Designing a minibinder against a Geobacillus riboflavin kinase

A surface that mixes aromatic rings, exposed loop backbone and arginines poses an awkward chemical problem: a partner has to cover greasy patches without stranding the polar groups beside them. Such was the site on this target, the putative bifunctional riboflavin kinase/FMN adenylyltransferase of Geobacillus thermodenitrificans, of which the sequence here may be a single domain. Every structure and change in binding below was predicted by computation, and none was measured.

Target sequence: MKVHEANQGLTLPGSVVAIGAFDGVHQGHQAVLRQAVERSRQLGVESVAYTIDPPPRCRFQGSRMLTTLQEKLDRFAVLGLNHAVVAHFDERYAARRVDAFIRELTALNPREVIVGQDFRFGRNREGDVALLRRHFPVRIVQTVCCADGQRISSTRIRELIERGEWEQSTVLLGWPLSS

Starting minibinder, 76 residues: GVLRELREALRRLRIIRRRLKRGGDPVELFRILSKVREIMFRLRERKGLSRAIKRVIREIRREIEKIQDAYGWNFD

Predicted structure:
Amino acid sequence: MKVHEANQGLTLPGSVVAIGAFDGVHQGHQAVLRQAVERSRQLGVESVAYTIDPPPRCRFQGSRMLTTLQEKLDRFAVLGLNHAVVAHFDERYAARRVDAFIRELTALNPREVIVGQDFRFGRNREGDVALLRRHFPVRIVQTVCCADGQRISSTRIRELIERGEWEQSTVLLGWPLSS
Amino acid sequence: GVLRELREALRRLRIIRRRLKRGGDPVELFRILSKVREIMFRLRERKGLSRAIKRVIREIRREIEKIQDAYGWNFD
Repeated sequence: MKVHEANQGLTLPGSVVAIGAFDGVHQGHQAVLRQAVERSRQLGVESVAYTIDPPPRCRFQGSRMLTTLQEKLDRFAVLGLNHAVVAHFDERYAARRVDAFIRELTALNPREVIVGQDFRFGRNREGDVALLRRHFPVRIVQTVCCADGQRISSTRIRELIERGEWEQSTVLLGWPLSS
Repeated sequence: GVLRELREALRRLRIIRRRLKRGGDPVELFRILSKVREIMFRLRERKGLSRAIKRVIREIRREIEKIQDAYGWNFD
């Protein structure tokens, strides 16, 4: 897997791009990423994980990251991604307009963009899935729930870890906890 | 003291949240978030925080949640 910084201007002749913070690469994230790998193979193009570091939720709330960036990238490689594009989330990135994000994705020539149900981008909630679909084919991966019907999320996993519920957190995560 | 710093941070967060609806300034937001994180770090080892301090911390967390929900970069 090749790793790129978002500002380096990676250009591809075609791709399938999964977008997310992917903190922890939990089972819900894995559903998105595996679909990107599968779709890229079906379409004869390369798969890209476009990720952001640190996750916006961690930047806003000061939450502990479930993985280091390197651990996250290692998990992408295990899942079979061809490329990772890493955007640094800071005040400059957060101020970016929707057209800057669209131009960045356009350079990857996405045959398909894969996002979660609540995906938003751009300053002040300007960008949503409807806007993204004006520029690219978009596939939405539905929220993955655990056996009790609750959504698998990085927030839920962090809460379990804080309470010392290690076995439950590992089940939702789908990887060993980083020690 | 610390209570005054926390109350000031809360006031600034509330102003910023209202500005986000009109296209707020993310530089000011992240500066205040960094200040809040610094204060919380100083408090992390203190035992027996006052009731007033605990209340303002809870209000700050609630404001940050509202700001994040309204902000726009949701990459979960």

Each variant carried one swap in the parent sequence, meaning the best design up to that point.

Tyr71Ile, in the binder's third helix, was predicted to boost binding. The starting design could not be placed reliably on the target, whereas Ile71 now rested against target Phe60 and made a main-chain hydrogen bond with target Asn124. A compact aliphatic group may have fitted where a long phenol did not, though there were no earlier contacts to compare. This variant became the parent sequence.

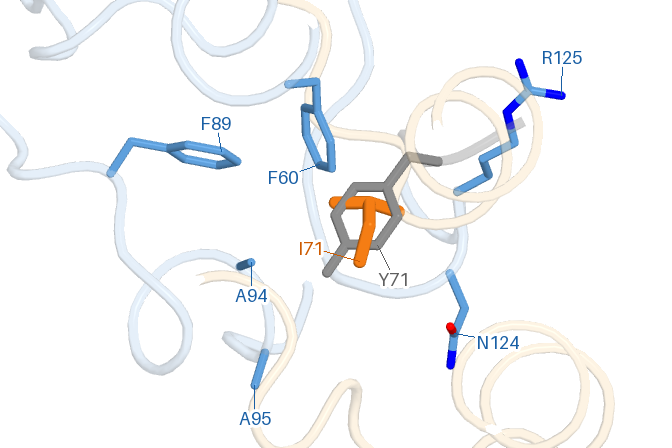
Tyr71Ile is shown with target Phe60, Ala94 and Asn124, the old side chain in gray, the new one in orange and target residues in blue. Only one of the repeated predictions is pictured each time, with dashes for its possible hydrogen bonds; a bond that most other predictions lack is treated as absent in the text.

Phe75Met, in the binder's C-terminal tail, gave a slight predicted loss. Phenylalanine had sat among target Ile19, Gly20, Ala21, Tyr50, Ile52, Phe101 and Phe119. Methionine reached most of this hydrophobic pocket but no longer packed against Ala21 or Tyr50, suggesting that a flexible chain filled it a little less well than a ring. Phe75 stayed.

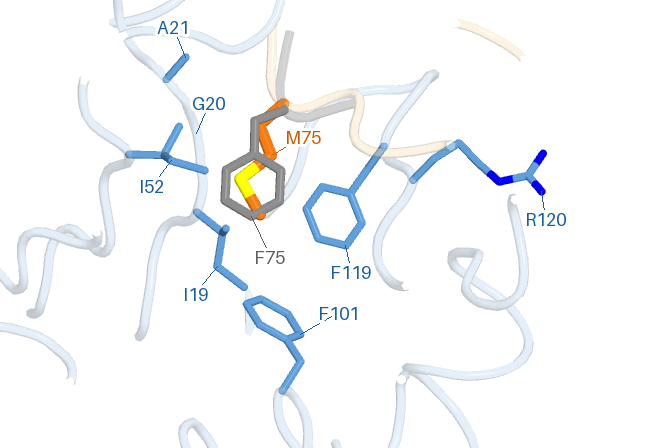
Phe75Met is shown with target Ile19, Ile52, Phe101 and Phe119.

With Asn74Asp, also in the tail, predicted affinity was higher. Asparagine had hydrogen-bonded to the backbone of target Asp118 and lain along target Arg120. Aspartate exchanged those contacts for salt bridges with target Arg57 and Arg125. Since the two side chains are nearly the same shape, charge was the likely source of the gain. The swap was carried forward.

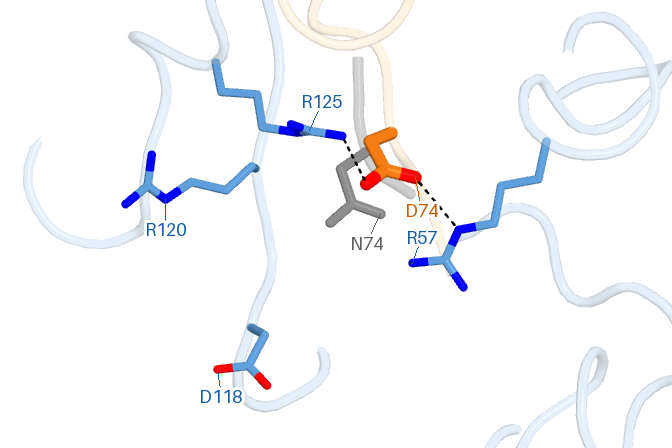
Asn74Asp appears alongside target Arg57, Asp118, Arg120 and Arg125.

Asp69Lys, in the third helix, was predicted to be harmless but no help, and was not kept. A salt bridge with target Arg125 disappeared, and lysine only grazed that residue and target Asn124. Either the bridge was worth little, or new hydrogen bonds elsewhere made up for it.

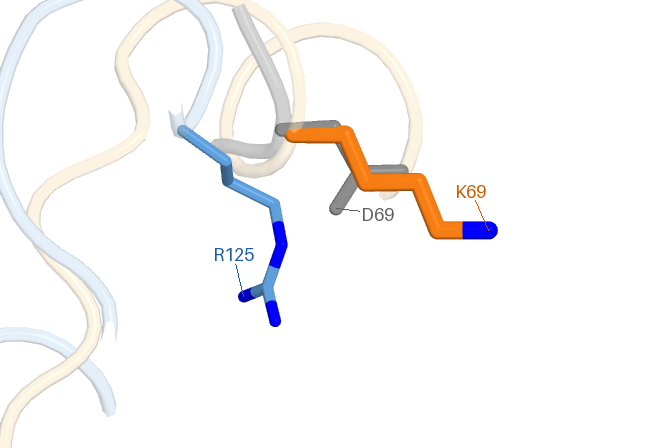
Asp69Lys is drawn with target Arg125.

Trp73Phe was predicted to diminish binding. This tail tryptophan had touched target Phe89, Tyr93, Ala94, Arg96, Phe101, Phe121 and Gly122, and hydrogen-bonded to the backbone of Tyr93 and Arg96. Phenylalanine, smaller and lacking the indole NH, retained only the packing against Tyr93, Phe121 and Gly122. Binder Phe75 also lost some of its pocket contacts, so the indole may have helped seat its neighbour. The parent sequence was unchanged.

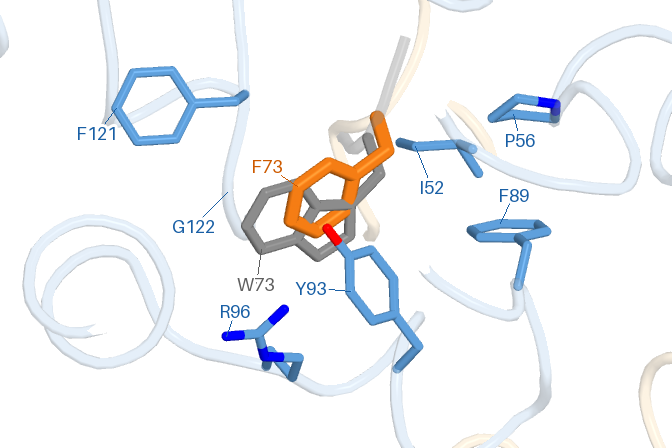
Trp73Phe is shown among target Phe89, Tyr93, Arg96 and Phe121.

Ile71Tyr, which restored the starting residue, brought a large predicted loss. Isoleucine had contacted target Phe60 and Ala94; tyrosine kept Phe60 but met target Arg123 in place of Ala94. The whole binder shifted, and the backbone of its Gly24, Glu28 and Leu29 lost hydrogen bonds to the target. The phenol was probably too bulky for the earlier arrangement, and Ile71 was retained.

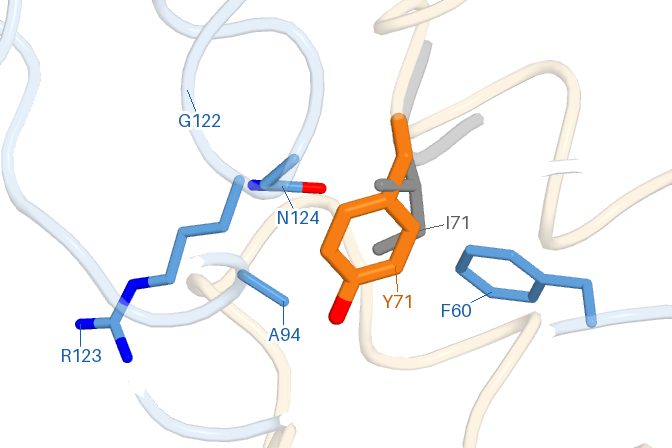
Ile71Tyr is shown with target Phe60, Ala94 and Arg123, the old binder superimposed on the new pose.

For Asp74Tyr, predicted affinity was lower. Tyrosine hydrogen-bonded to target Arg57 and leaned on target Asp118 and Arg120, but aspartate's salt bridges to target Arg57 and Arg125 were gone. Like asparagine, it was neutral and fared worse than aspartate, which again pointed to charge. Asp74 remained.

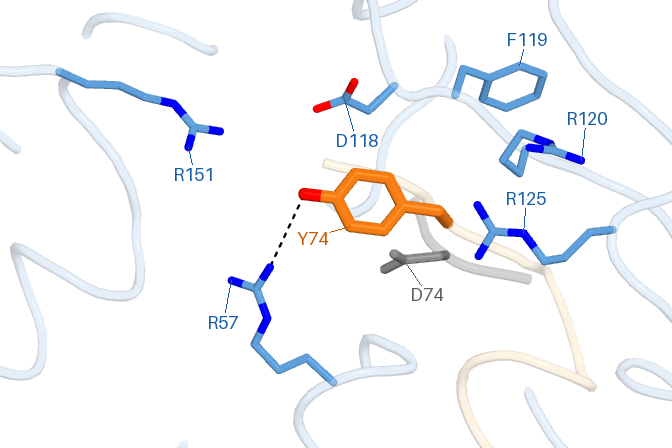
Asp74Tyr is drawn with target Arg57, Asp118, Arg120 and Arg125.

Trp73Gln was predicted to be very harmful and was discarded. Glutamine found hydrogen bonds to the backbone of target Ala94 and Gly122, but of tryptophan's broad packing only that against target Phe121 and Gly122 survived. Phenylalanine had cost less while offering no side-chain hydrogen bond, so aromatic surface seemed to matter more here than a polar group.

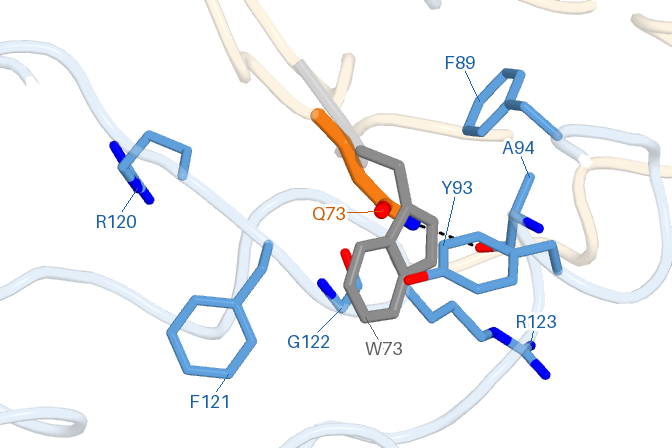
Trp73Gln appears with target Tyr93, Ala94, Phe121 and Gly122.

Gln68Glu, in the third helix, produced a predicted loss. Both side chains lay against target Phe60, and glutamate added a hydrogen bond to target Gln61, so the local contacts did not explain the result. Partly burying a charge may have carried a cost, as may the loss of polar contacts made by binder Trp73 and Asp76. The parent sequence kept glutamine.

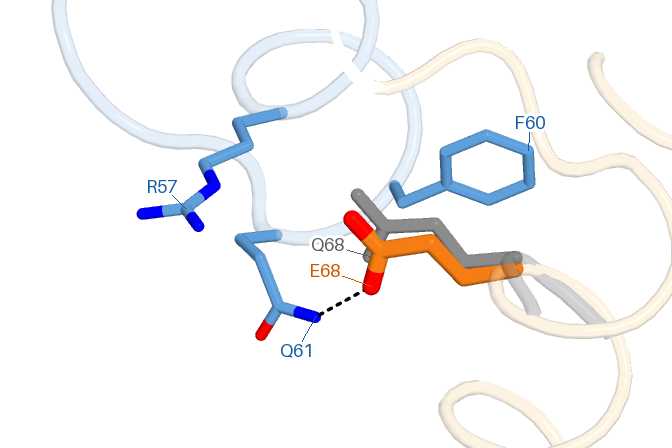
Gln68Glu is shown with target Arg57, Phe60 and Gln61.

Predicted affinity was far lower with Phe75Asp. Where phenylalanine had filled the pocket around target Ile19, Ile52 and Phe119, the aspartate variant had no dependable placement at all, and it was dropped. A short, charged side chain would be expected to do badly in so greasy a cavity.

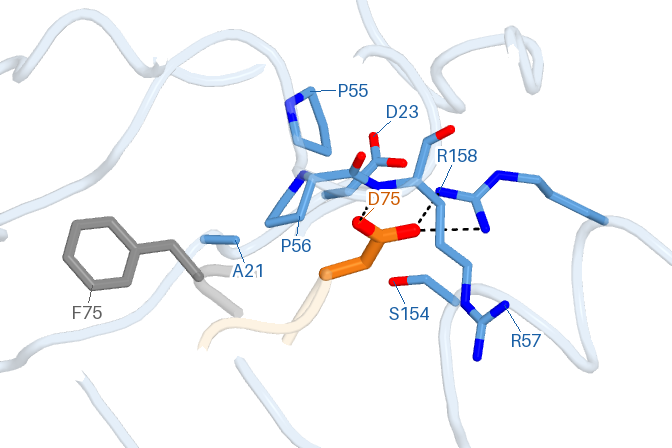
Phe75Asp is shown with target Ala21, Asp23, Arg57 and Arg158, the old binder overlaid on the new pose.

Asp69Trp left predicted binding about where it was and was not adopted. The indole lay against target Arg125, replacing the salt bridge. With an acid, a base and a large aromatic all performing alike, binder position 69 appeared to ask little of its side chain.

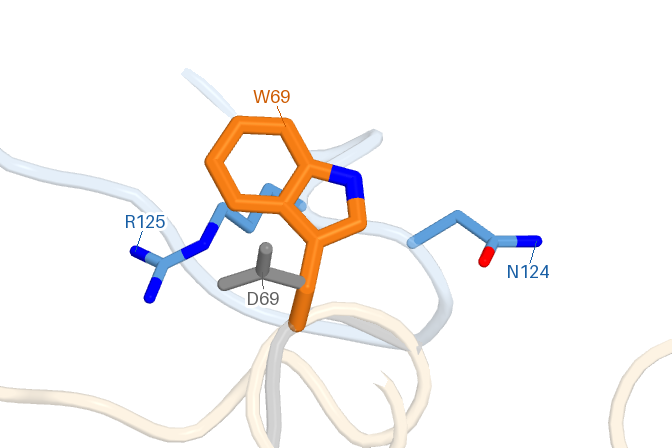
Asp69Trp is drawn beside target Asn124 and Arg125.

Asp76Tyr, at the binder's C-terminus, was predicted to be harmful. Main-chain hydrogen bonds with target Ala21 and Phe22 persisted, and the ring gained packing against target His26, Gly28, His29, Val32 and Gly116. However, the salt bridges with target Arg57 and Arg151 vanished, as did the one from binder Asp74 to Arg57. The added surface apparently did not repay the lost charge pairing, and Asp76 stayed.

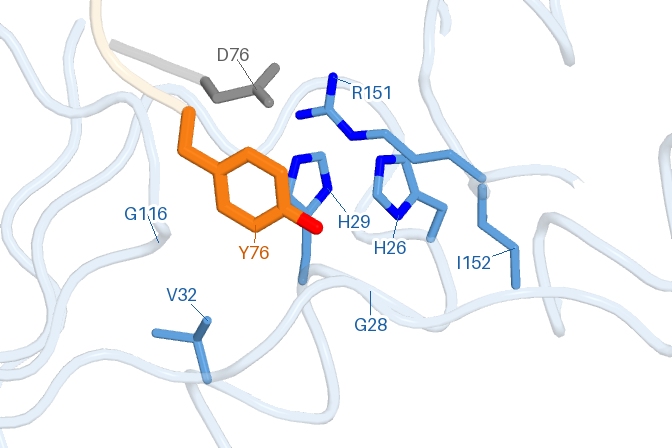
Asp76Tyr appears with target His26, His29, Val32 and Arg151.

Gln68Leu was predicted to diminish binding sharply. Leucine kept glutamine's contact with target Phe60 and added target Pro56 and Arg57, which alone would not suggest a loss. Elsewhere, binder Leu29 came away from Phe60, and both it and binder Glu28 lost backbone hydrogen bonds to target Glu91. The branched side chain may have unsettled that region. Glutamine, preferred over both an acid and a hydrophobe, was retained.

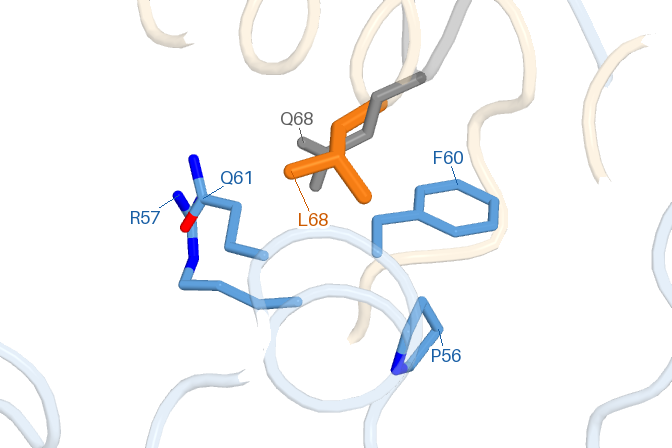
Gln68Leu is shown with target Pro56, Arg57, Phe60 and Gln61.

Asp25Glu, in the loop before the second helix, made no appreciable difference to predicted affinity. Aspartate had only brushed target Ala95 and Arg123, while the longer glutamate settled against target Arg92 and Ala95. Neighbouring contacts came and went, perhaps cancelling out, and the swap was left behind.

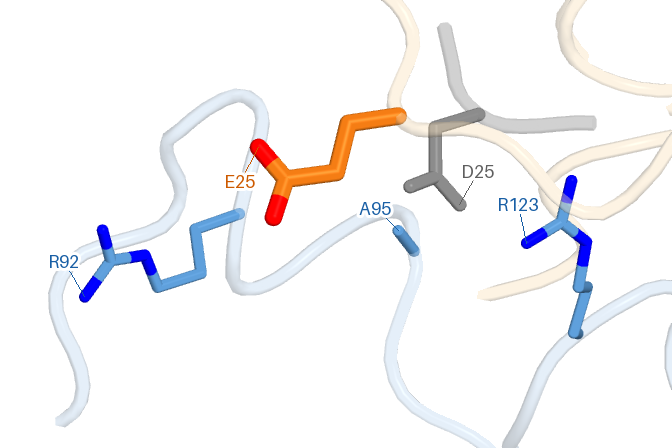
Asp25Glu is drawn with target Arg92, Ala95 and Arg123.

Arg37Leu, in the second helix, gave a predicted gain. The binder's arginine had hydrogen-bonded to the backbone of target Arg59, but in doing so had brought two positive charges close together. Leucine gave up that bond and rested on target Gly62, while binder Ser34 picked up a hydrogen bond to Arg59. Relief of repulsion was a plausible cause, and the swap was kept.

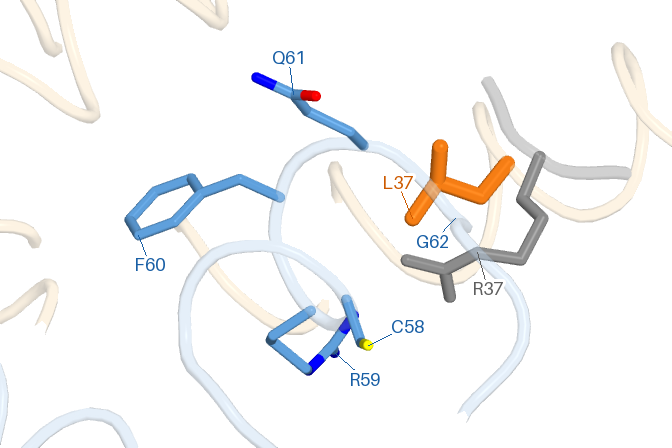
Arg37Leu appears with target Arg59, Phe60, Gln61 and Gly62.

The best design overall was therefore Arg37Leu/Tyr71Ile/Asn74Asp. Its predicted binding was far better than that of the start, although confidence in the modelled interface was only moderate.

Final sequence: GVLRELREALRRLRIIRRRLKRGGDPVELFRILSKVLEIMFRLRERKGLSRAIKRVIREIRREIEKIQDAIGWDFD

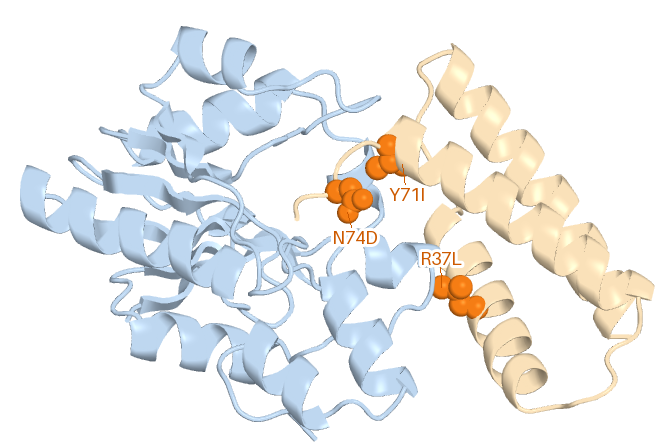
The whole final complex is shown with the target in pale blue, the binder in pale orange and the side chains that differ from the start as orange spheres.

Taken together, the predictions favored a binder anchored by its tail, with tryptophan at 73 against the target's aromatic cluster and phenylalanine at 75 in the hydrophobic pocket. Other nonpolar residues there cost something, and polar ones cost far more. Interleaved aspartates at 74 and 76 suited the target's arginines, though the case for charge was firmer at 74, since the salt bridges from 76 were absent in the final model.

On the binder's helices, the predictions favored a compact hydrophobe at 71 and a neutral amide at 68, both against target Phe60, and an uncharged leucine at 37. Binder positions 25 and 69 tolerated what was tried. The things to avoid were tyrosine at 71, positive charge beside target Arg59, and trading the tail's acids or Gln68 for extra packing.